The target was ribosomal silencing factor RsfS from Aeromonadales.

Target sequence: MIINTTNEFDTTAKLQEAAIRSLESSKALDIIAIDVKEHSSITDTMLICTGTSNRHVCAIADRLVDYLAKHGIHGVEVDGTAEGKWVLADLGNVMVHIMQDEARQRYQLENLYRCMAAGIDEQ

Starting nanobody binder (each chain numbered sequentially): QVKLEESGGGLVQAGRSLRLSCAASEHTSRIIEEGWFRQAPGKERESVAVILLVLDYPSYADSVKGRFTISRDNAKKTLYLQMNSLKPEDTAVYYCAALTINNPDEYSWGQGTQVTVSS

Here is the predicted structure of the unmutated complex.
Amino acid sequence: MIINTTNEFDTTAKLQEAAIRSLESSKALDIIAIDVKEHSSITDTMLICTGTSNRHVCAIADRLVDYLAKHGIHGVEVDGTAEGKWVLADLGNVMVHIMQDEARQRYQLENLYRCMAAGIDEQ
Amino acid sequence: QVKLEESGGGLVQAGRSLRLSCAASEHTSRIIEEGWFRQAPGKERESVAVILLVLDYPSYADSVKGRFTISRDNAKKTLYLQMNSLKPEDTAVYYCAALTINNPDEYSWGQGTQVTVSS
Repeated sequence: MIINTTNEFDTTAKLQEAAIRSLESSKALDIIAIDVKEHSSITDTMLICTGTSNRHVCAIADRLVDYLAKHGIHGVEVDGTAEGKWVLADLGNVMVHIMQDEARQRYQLENLYRCMAAGIDEQ
Repeated sequence: QVKLEESGGGLVQAGRSLRLSCAASEHTSRIIEEGWFRQAPGKERESVAVILLVLDYPSYADSVKGRFTISRDNAKKTLYLQMNSLKPEDTAVYYCAALTINNPDEYSWGQGTQVTVSS
């Protein structure tokens, strides 16, 4: 549970907006947000974006961590920086996937989730 | 470097069931996908069932849909394959495989466990 006394991002929506702002300022490409609360036990929101190189992917992640720290969110866990093909930043209620295009096209996370959820509805 | 150890293979009559287990250990990188592959004599290794852990999303080969179920106990770091209604065509060495986020292009493999289905 996010502490609501000193943290500017005390809801999933605020945390998501903050993360998107950071991704945009870092020139991340093709940013999408997917509400996965009803179909995921892992997180509430999945943010997916593309970096143009391993360096760009890692820089996006570093800047995200720095941005959140400036706003009271510390200890964000980041995985995948050794290769920079796919970096995952765990913000708790928001999971940020920063991927090079090759990895994004291979795994198709957004399409898989939409198909899984929309096996019901294509809205 | 993830270490994978399969168990649960054996000889079983057609129509019966087996449950395979795969314990994962010795990894310092997040596992993003785990799965079961199989290789029959004289054939190439093929995907049987995989689960994309970042979405908790399973997928199955057409030949096993409806008969096999993949699942994972995250606390025990153990992957399972429930194989129901087994057929002689399912006879193969079954391998556990995993991808980590720091090496997402190359599976780590277990040693394999033999499943033999007799008619």

All structures and outcomes were computed, so each comparison reflects a prediction rather than an assay.

## Step 1: E33R and D56G

E33R (CDR1) with D56G (CDR2) weakened predicted binding relative to the starting design, which remained the reference. Binder position 33 lost a marginal contact with target Tyr107, while position 56 still grazed target Ile42. Elsewhere, binder Leu55 left target Leu109, and binder Asn102 lost its hydrogen bond to the target Ala82 backbone.

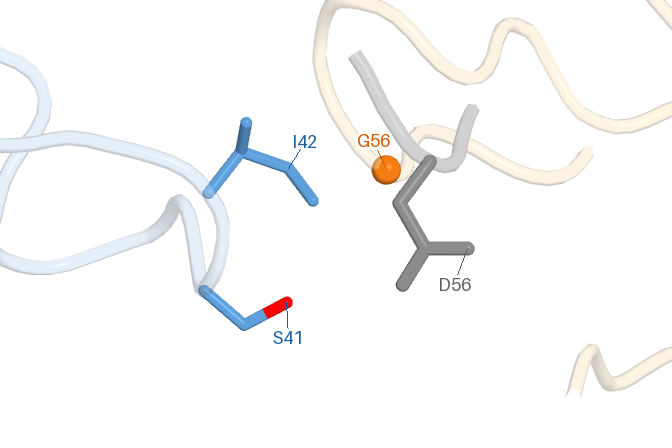
D56G near target Ser41 and Ile42, with the old side chain gray, the new orange and target residues blue. These views use one predicted model apiece and draw its polar contacts as dashes; the discussion ignores those that don't recur across predictions.

## Step 2: E33R and D105Y

With E33R and D105Y (CDR3), the modelled association improved, and both were carried forward. Binder Asp105 had formed salt bridges with target Lys85 and Arg106. Tyrosine instead packed against those residues, Glu102 and Ala103, and hydrogen-bonded with Ala103 and Arg106. This broader fit may have helped, as binder Arg33 made no steady contact.

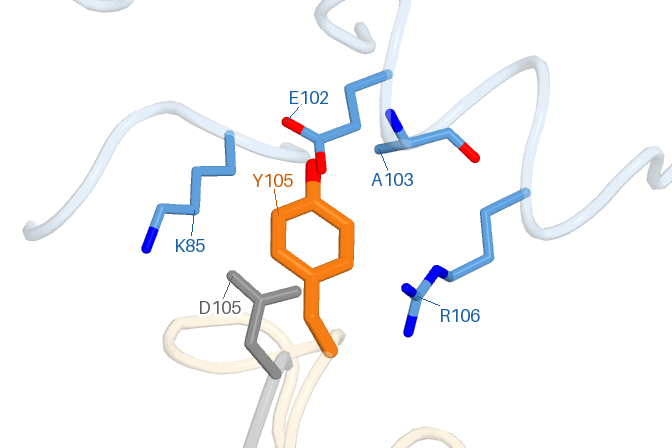
D105Y with target Lys85, Glu102, Ala103 and Arg106.

## Step 3: L53F and P104D

The binder was altered by L53F (CDR2) and P104D (CDR3). Its predicted grip loosened greatly, and the pair was discarded. The new phenylalanine reached target Ile42 and Met95, and the aspartate paired with target Lys85. However, the pose shifted, and binder positions 32, 52 and 104 all left target Tyr107.

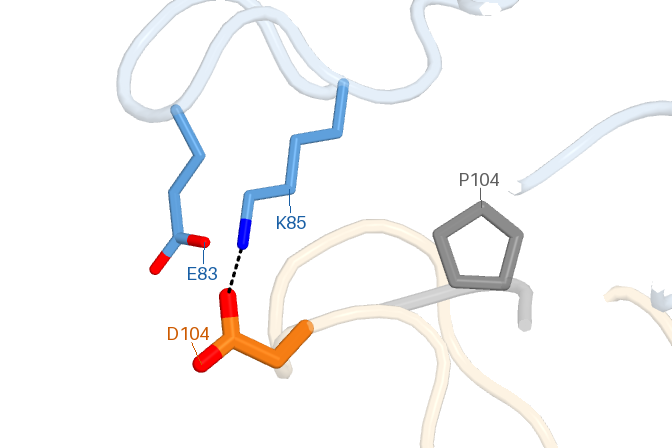
P104D near target Glu83 and Lys85, with the old binder laid onto the new pose.

## Step 4: L55F and P58T

Introducing L55F and P58T in CDR2 weakened computed binding, so neither was kept. Phenylalanine retained the leucine's contacts with target Met46 and Leu112 and added Tyr113 and Met116. Binder position 58 had no steady contact in either form. The contacts did not explain the decline.

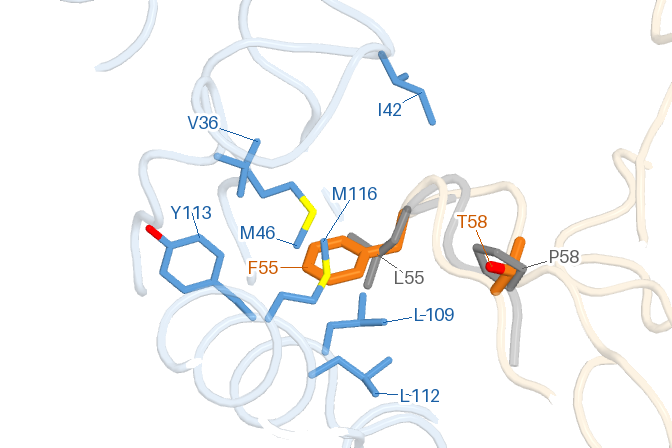
L55F and P58T with target Met46, Leu112, Tyr113 and Met116.

## Step 5: L55F and Y57F

Under L55F and Y57F (CDR2), predicted affinity fell sharply, and the reference stood. Binder Phe55 again spread across the target's hydrophobic patch, now including Leu109. Binder position 57 kept its contact with target Met116 despite losing its hydroxyl, but binder Leu52 left target Tyr107. The bulkier ring at 55 may have disturbed neighbouring packing.

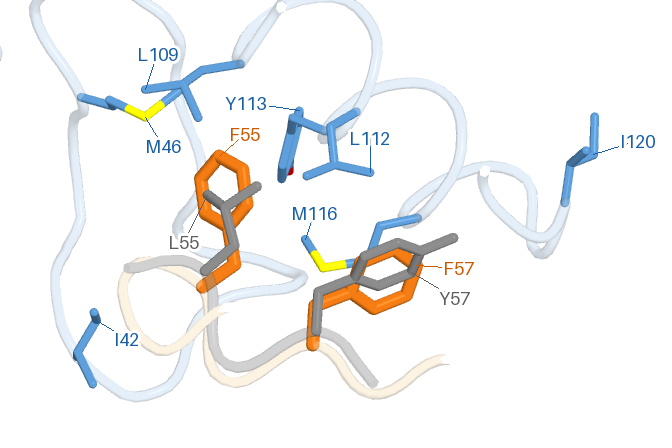
L55F and Y57F with target Met46, Leu109, Leu112, Tyr113 and Met116.

## Step 6: I32V and V54F

I32V (CDR1) with V54F (CDR2) weakened predicted binding and was not retained. The shorter Val32 kept target Trp86 but no longer reached Tyr107. Binder Phe54 added target Met95 and Leu109 to the valine's partners, Trp86 and His97. Possible offsetting costs were binder Leu52 leaving target Tyr107 and binder Leu55 leaving target Leu112.

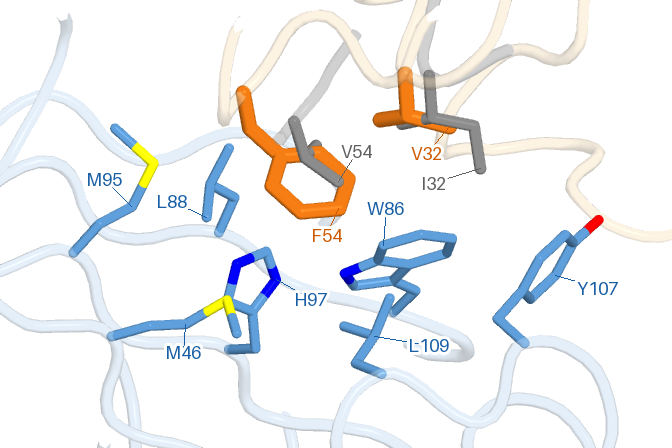
V54F and I32V with target Trp86, Met95, His97, Tyr107 and Leu109.

## Step 7: Y57I and Y105H

With Y57I and Y105H, the modelled association deteriorated markedly, and both were dropped. Isoleucine added target Leu112 alongside Met116, but the smaller, polar histidine retained only target Arg106 from the tyrosine's broad footprint. Binder Arg30 also exchanged its salt bridge with target Asp79 for others, and binder Ile32 and Leu52 left target Tyr107.

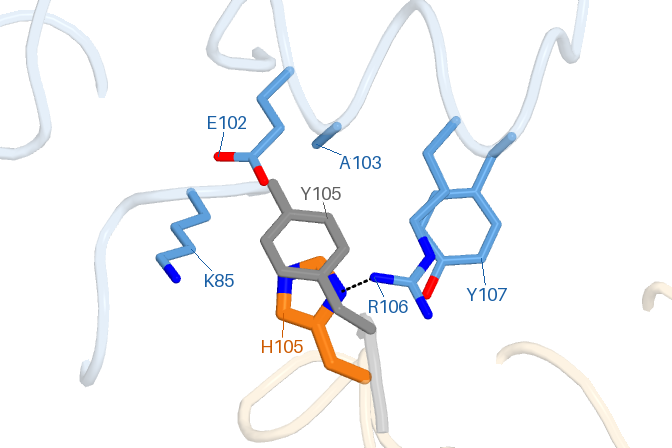
Y105H with target Lys85, Glu102, Ala103, Arg106 and Tyr107.

## Step 8: L99E and Y105V

CDR3 was altered by L99E and Y105V. The predicted grip tightened, making this the new reference. Binder Leu99 had only brushed target Tyr107, whereas glutamate hydrogen-bonded to it and formed a salt bridge with target Arg106. Valine covered less than tyrosine, contacting only target Glu102 and Arg106. The new polar pairing plausibly outweighed that loss, although the changes were not separated.

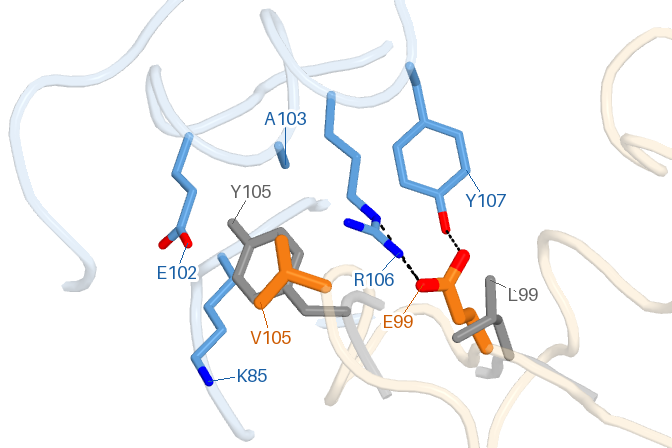
Y105V and L99E with target Glu102, Arg106 and Tyr107.

## Step 9: N102R and P104Y

When N102R and P104Y entered CDR3, computed binding became much weaker, and neither was kept. Arginine gave up the asparagine's hydrogen bond to the target Glu83 backbone and paired with target Asp79, perhaps displacing binder Arg30, which lost that salt bridge. Tyrosine packed more widely than proline but lost its backbone hydrogen bond to target Tyr107.

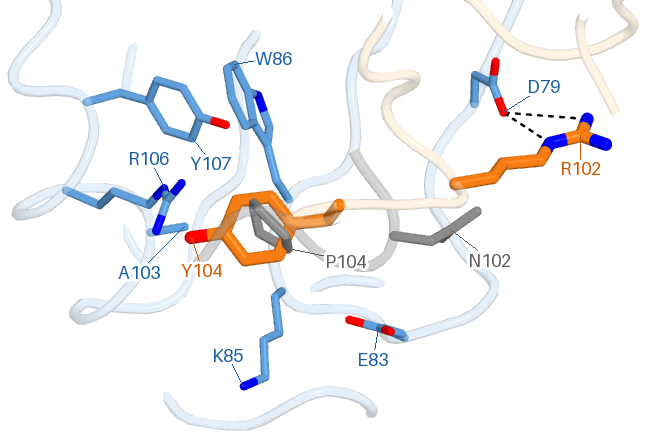
P104Y and N102R with target Asp79, Glu83, Lys85, Trp86 and Tyr107.

## Step 10: I101A and N102L

Under I101A and N102L in CDR3, predicted affinity dropped steeply, leaving the reference unchanged. The complex could not be modelled reliably. Binder Ile101 had lain against target Asp79, Gly80, Trp86, Val87 and Leu88, a surface alanine was probably too small to cover. Leucine also lacked the amide available to binder Asn102 for bonding to target Glu83.

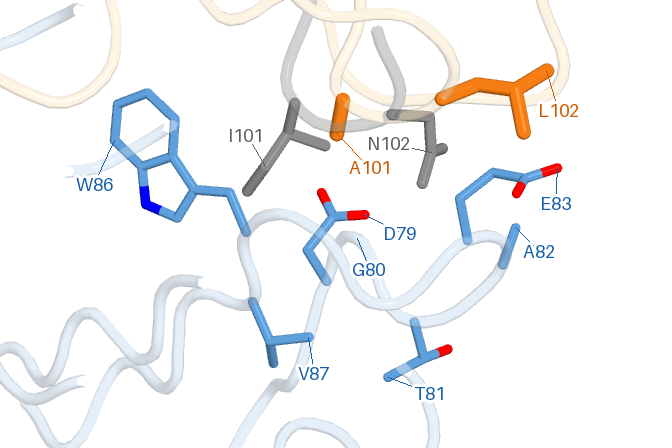
I101A and N102L with target Asp79, Gly80, Glu83, Trp86 and Val87.

## Step 11: E99N and P104D

E99N with P104D greatly weakened predicted binding and was discarded. The shorter, neutral Asn99 lost the glutamate's links to target Arg106 and Tyr107. Binder Asp104 took over both partners but gave up the proline's packing on target Lys85 and Trp86. Relocating the acid apparently did not compensate.

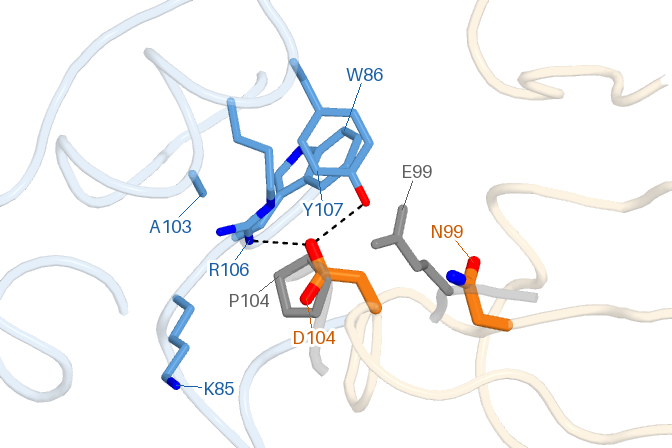
P104D and E99N with target Lys85, Trp86, Arg106 and Tyr107.

## Step 12: E99D and N102D

With E99D and N102D, the modelled association deteriorated substantially, and the reference stood. Binder Asp99 preserved the links to target Arg106 and Tyr107. Binder Asp102 stayed against target Glu83 but lost the hydrogen bond to its backbone. Replacing a hydrogen-bond donor with an acid beside another acid was the likelier cost.

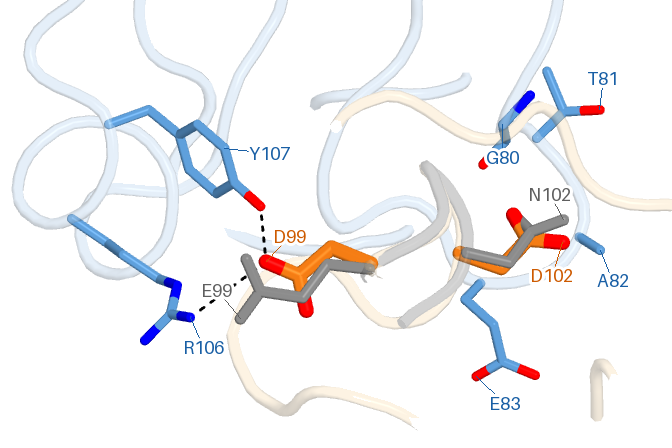
N102D and E99D with target Glu83, Arg106 and Tyr107.

## Step 13: R30D and N103G

The binder was altered by R30D (CDR1) and N103G (CDR3). Its predicted grip loosened severely, and both were rejected. No dependable pose emerged. Binder Arg30 had paired with target Asp79 and rested on Leu88, so charge reversal probably introduced repulsion. Binder Asn103 had only skimmed target Lys85, though glycine could have made the loop more flexible.

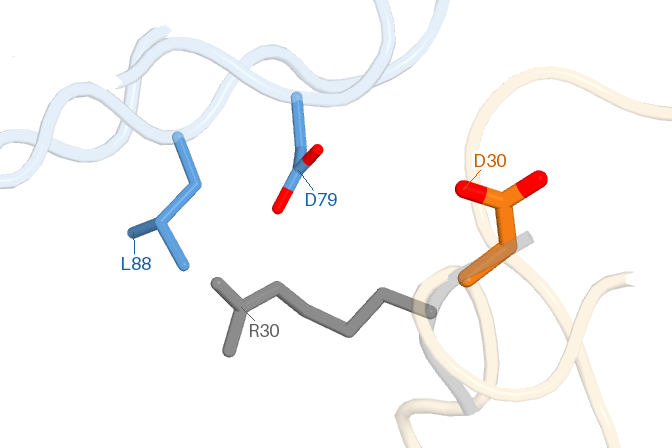
R30D near target Asp79 and Leu88, with the variant laid onto the earlier design's pose.

## Step 14: T28D and L52Y

Introducing T28D (CDR1) and L52Y (CDR2) improved computed binding, and both joined the reference. Binder position 28 remained without steady contact. Tyrosine kept the leucine's packing on target Tyr107, reached Leu112 and hydrogen-bonded to Glu122. Binder Ser59 also engaged target Asp121 and Glu122, suggesting that a wider hold on the target's C-terminal tail contributed.

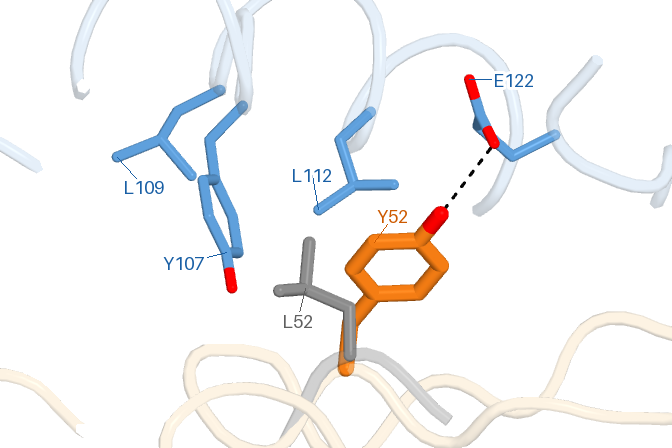
L52Y with target Tyr107, Leu109, Leu112 and Glu122.

## Step 15: L53F and I101A

Under L53F and I101A, predicted affinity fell heavily, and neither was retained. The binder could not be placed with confidence. Its Leu53 had been peripheral, near target Ile42, whereas its Ile101 had packed broadly around target Trp86. Both designs containing I101A lacked a reliable pose, implicating that truncation without isolating it.

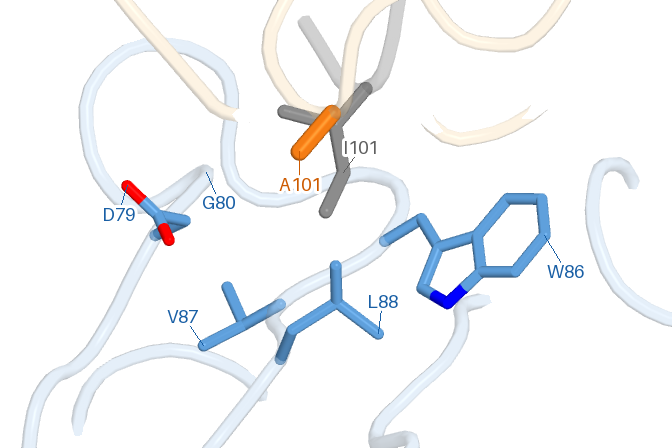
I101A with target Asp79, Gly80, Trp86, Val87 and Leu88.

## Step 16: R30Y and Y57L

R30Y with Y57L greatly weakened predicted binding and was discarded. Binder Tyr30 touched target Asp79 and Leu88 but could not form the arginine's salt bridge. Leucine at 57 kept only target Leu112, losing packing on Cys115 and Met116 and hydrogen bonds to the Ile120 and Glu122 backbones. Binder Tyr52 and Ser59 lost tail contacts too.

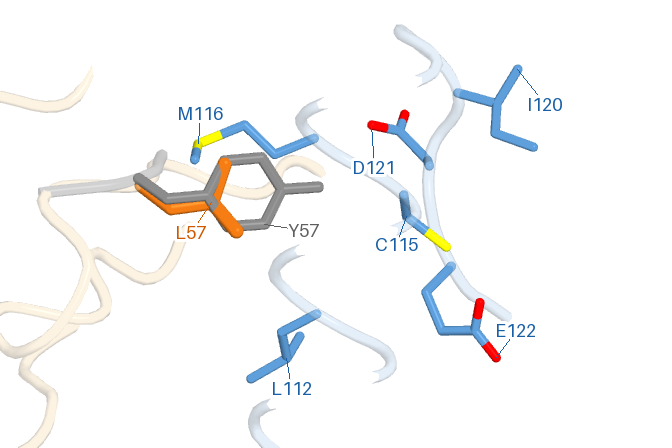
Y57L with target Leu112, Cys115, Met116, Ile120 and Glu122.

## Final design and target preferences

The best design came from step 14 and carried T28D, E33R, L52Y, L99E and D105V. Its interface was modelled with confidence, and its predicted binding far exceeded the starting design's.

Final sequence: QVKLEESGGGLVQAGRSLRLSCAASEHDSRIIREGWFRQAPGKERESVAVIYLVLDYPSYADSVKGRFTISRDNAKKTLYLQMNSLKPEDTAVYYCAAETINNPVEYSWGQGTQVTVSS

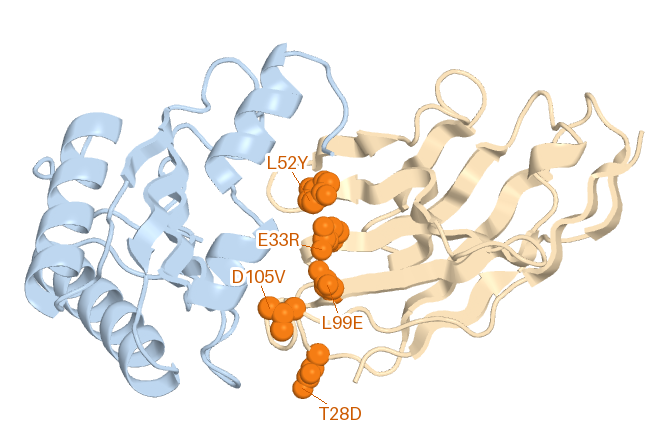
The final complex, with the target pale blue, the binder pale orange and side chains differing from the start as orange spheres.

Because changes came in pairs, individual preferences remained inferences. Around target Asp79, Trp86 and Leu88, the predictions favored a positive binder Arg30 and branched, hydrophobic Ile32 and Ile101, with a neutral Asn102 bonding to the target Glu83 backbone. At target Arg106 and Tyr107, they favored an acidic Glu99, supported by Pro104 and nonpolar packing from Val105. In CDR2, they favored aliphatic Val54 and Leu55 against target His97, Met46 and Leu112, with Tyr52 and Tyr57 combining ring packing with hydrogen bonds to the target's tail.

The predictions disfavored designs that shortened binder Ile101, removed the positive charge at 30, placed a charge at 102, replaced Pro104 or Tyr57, or put phenylalanine at 53, 54 or 55, even where that bulk added contacts.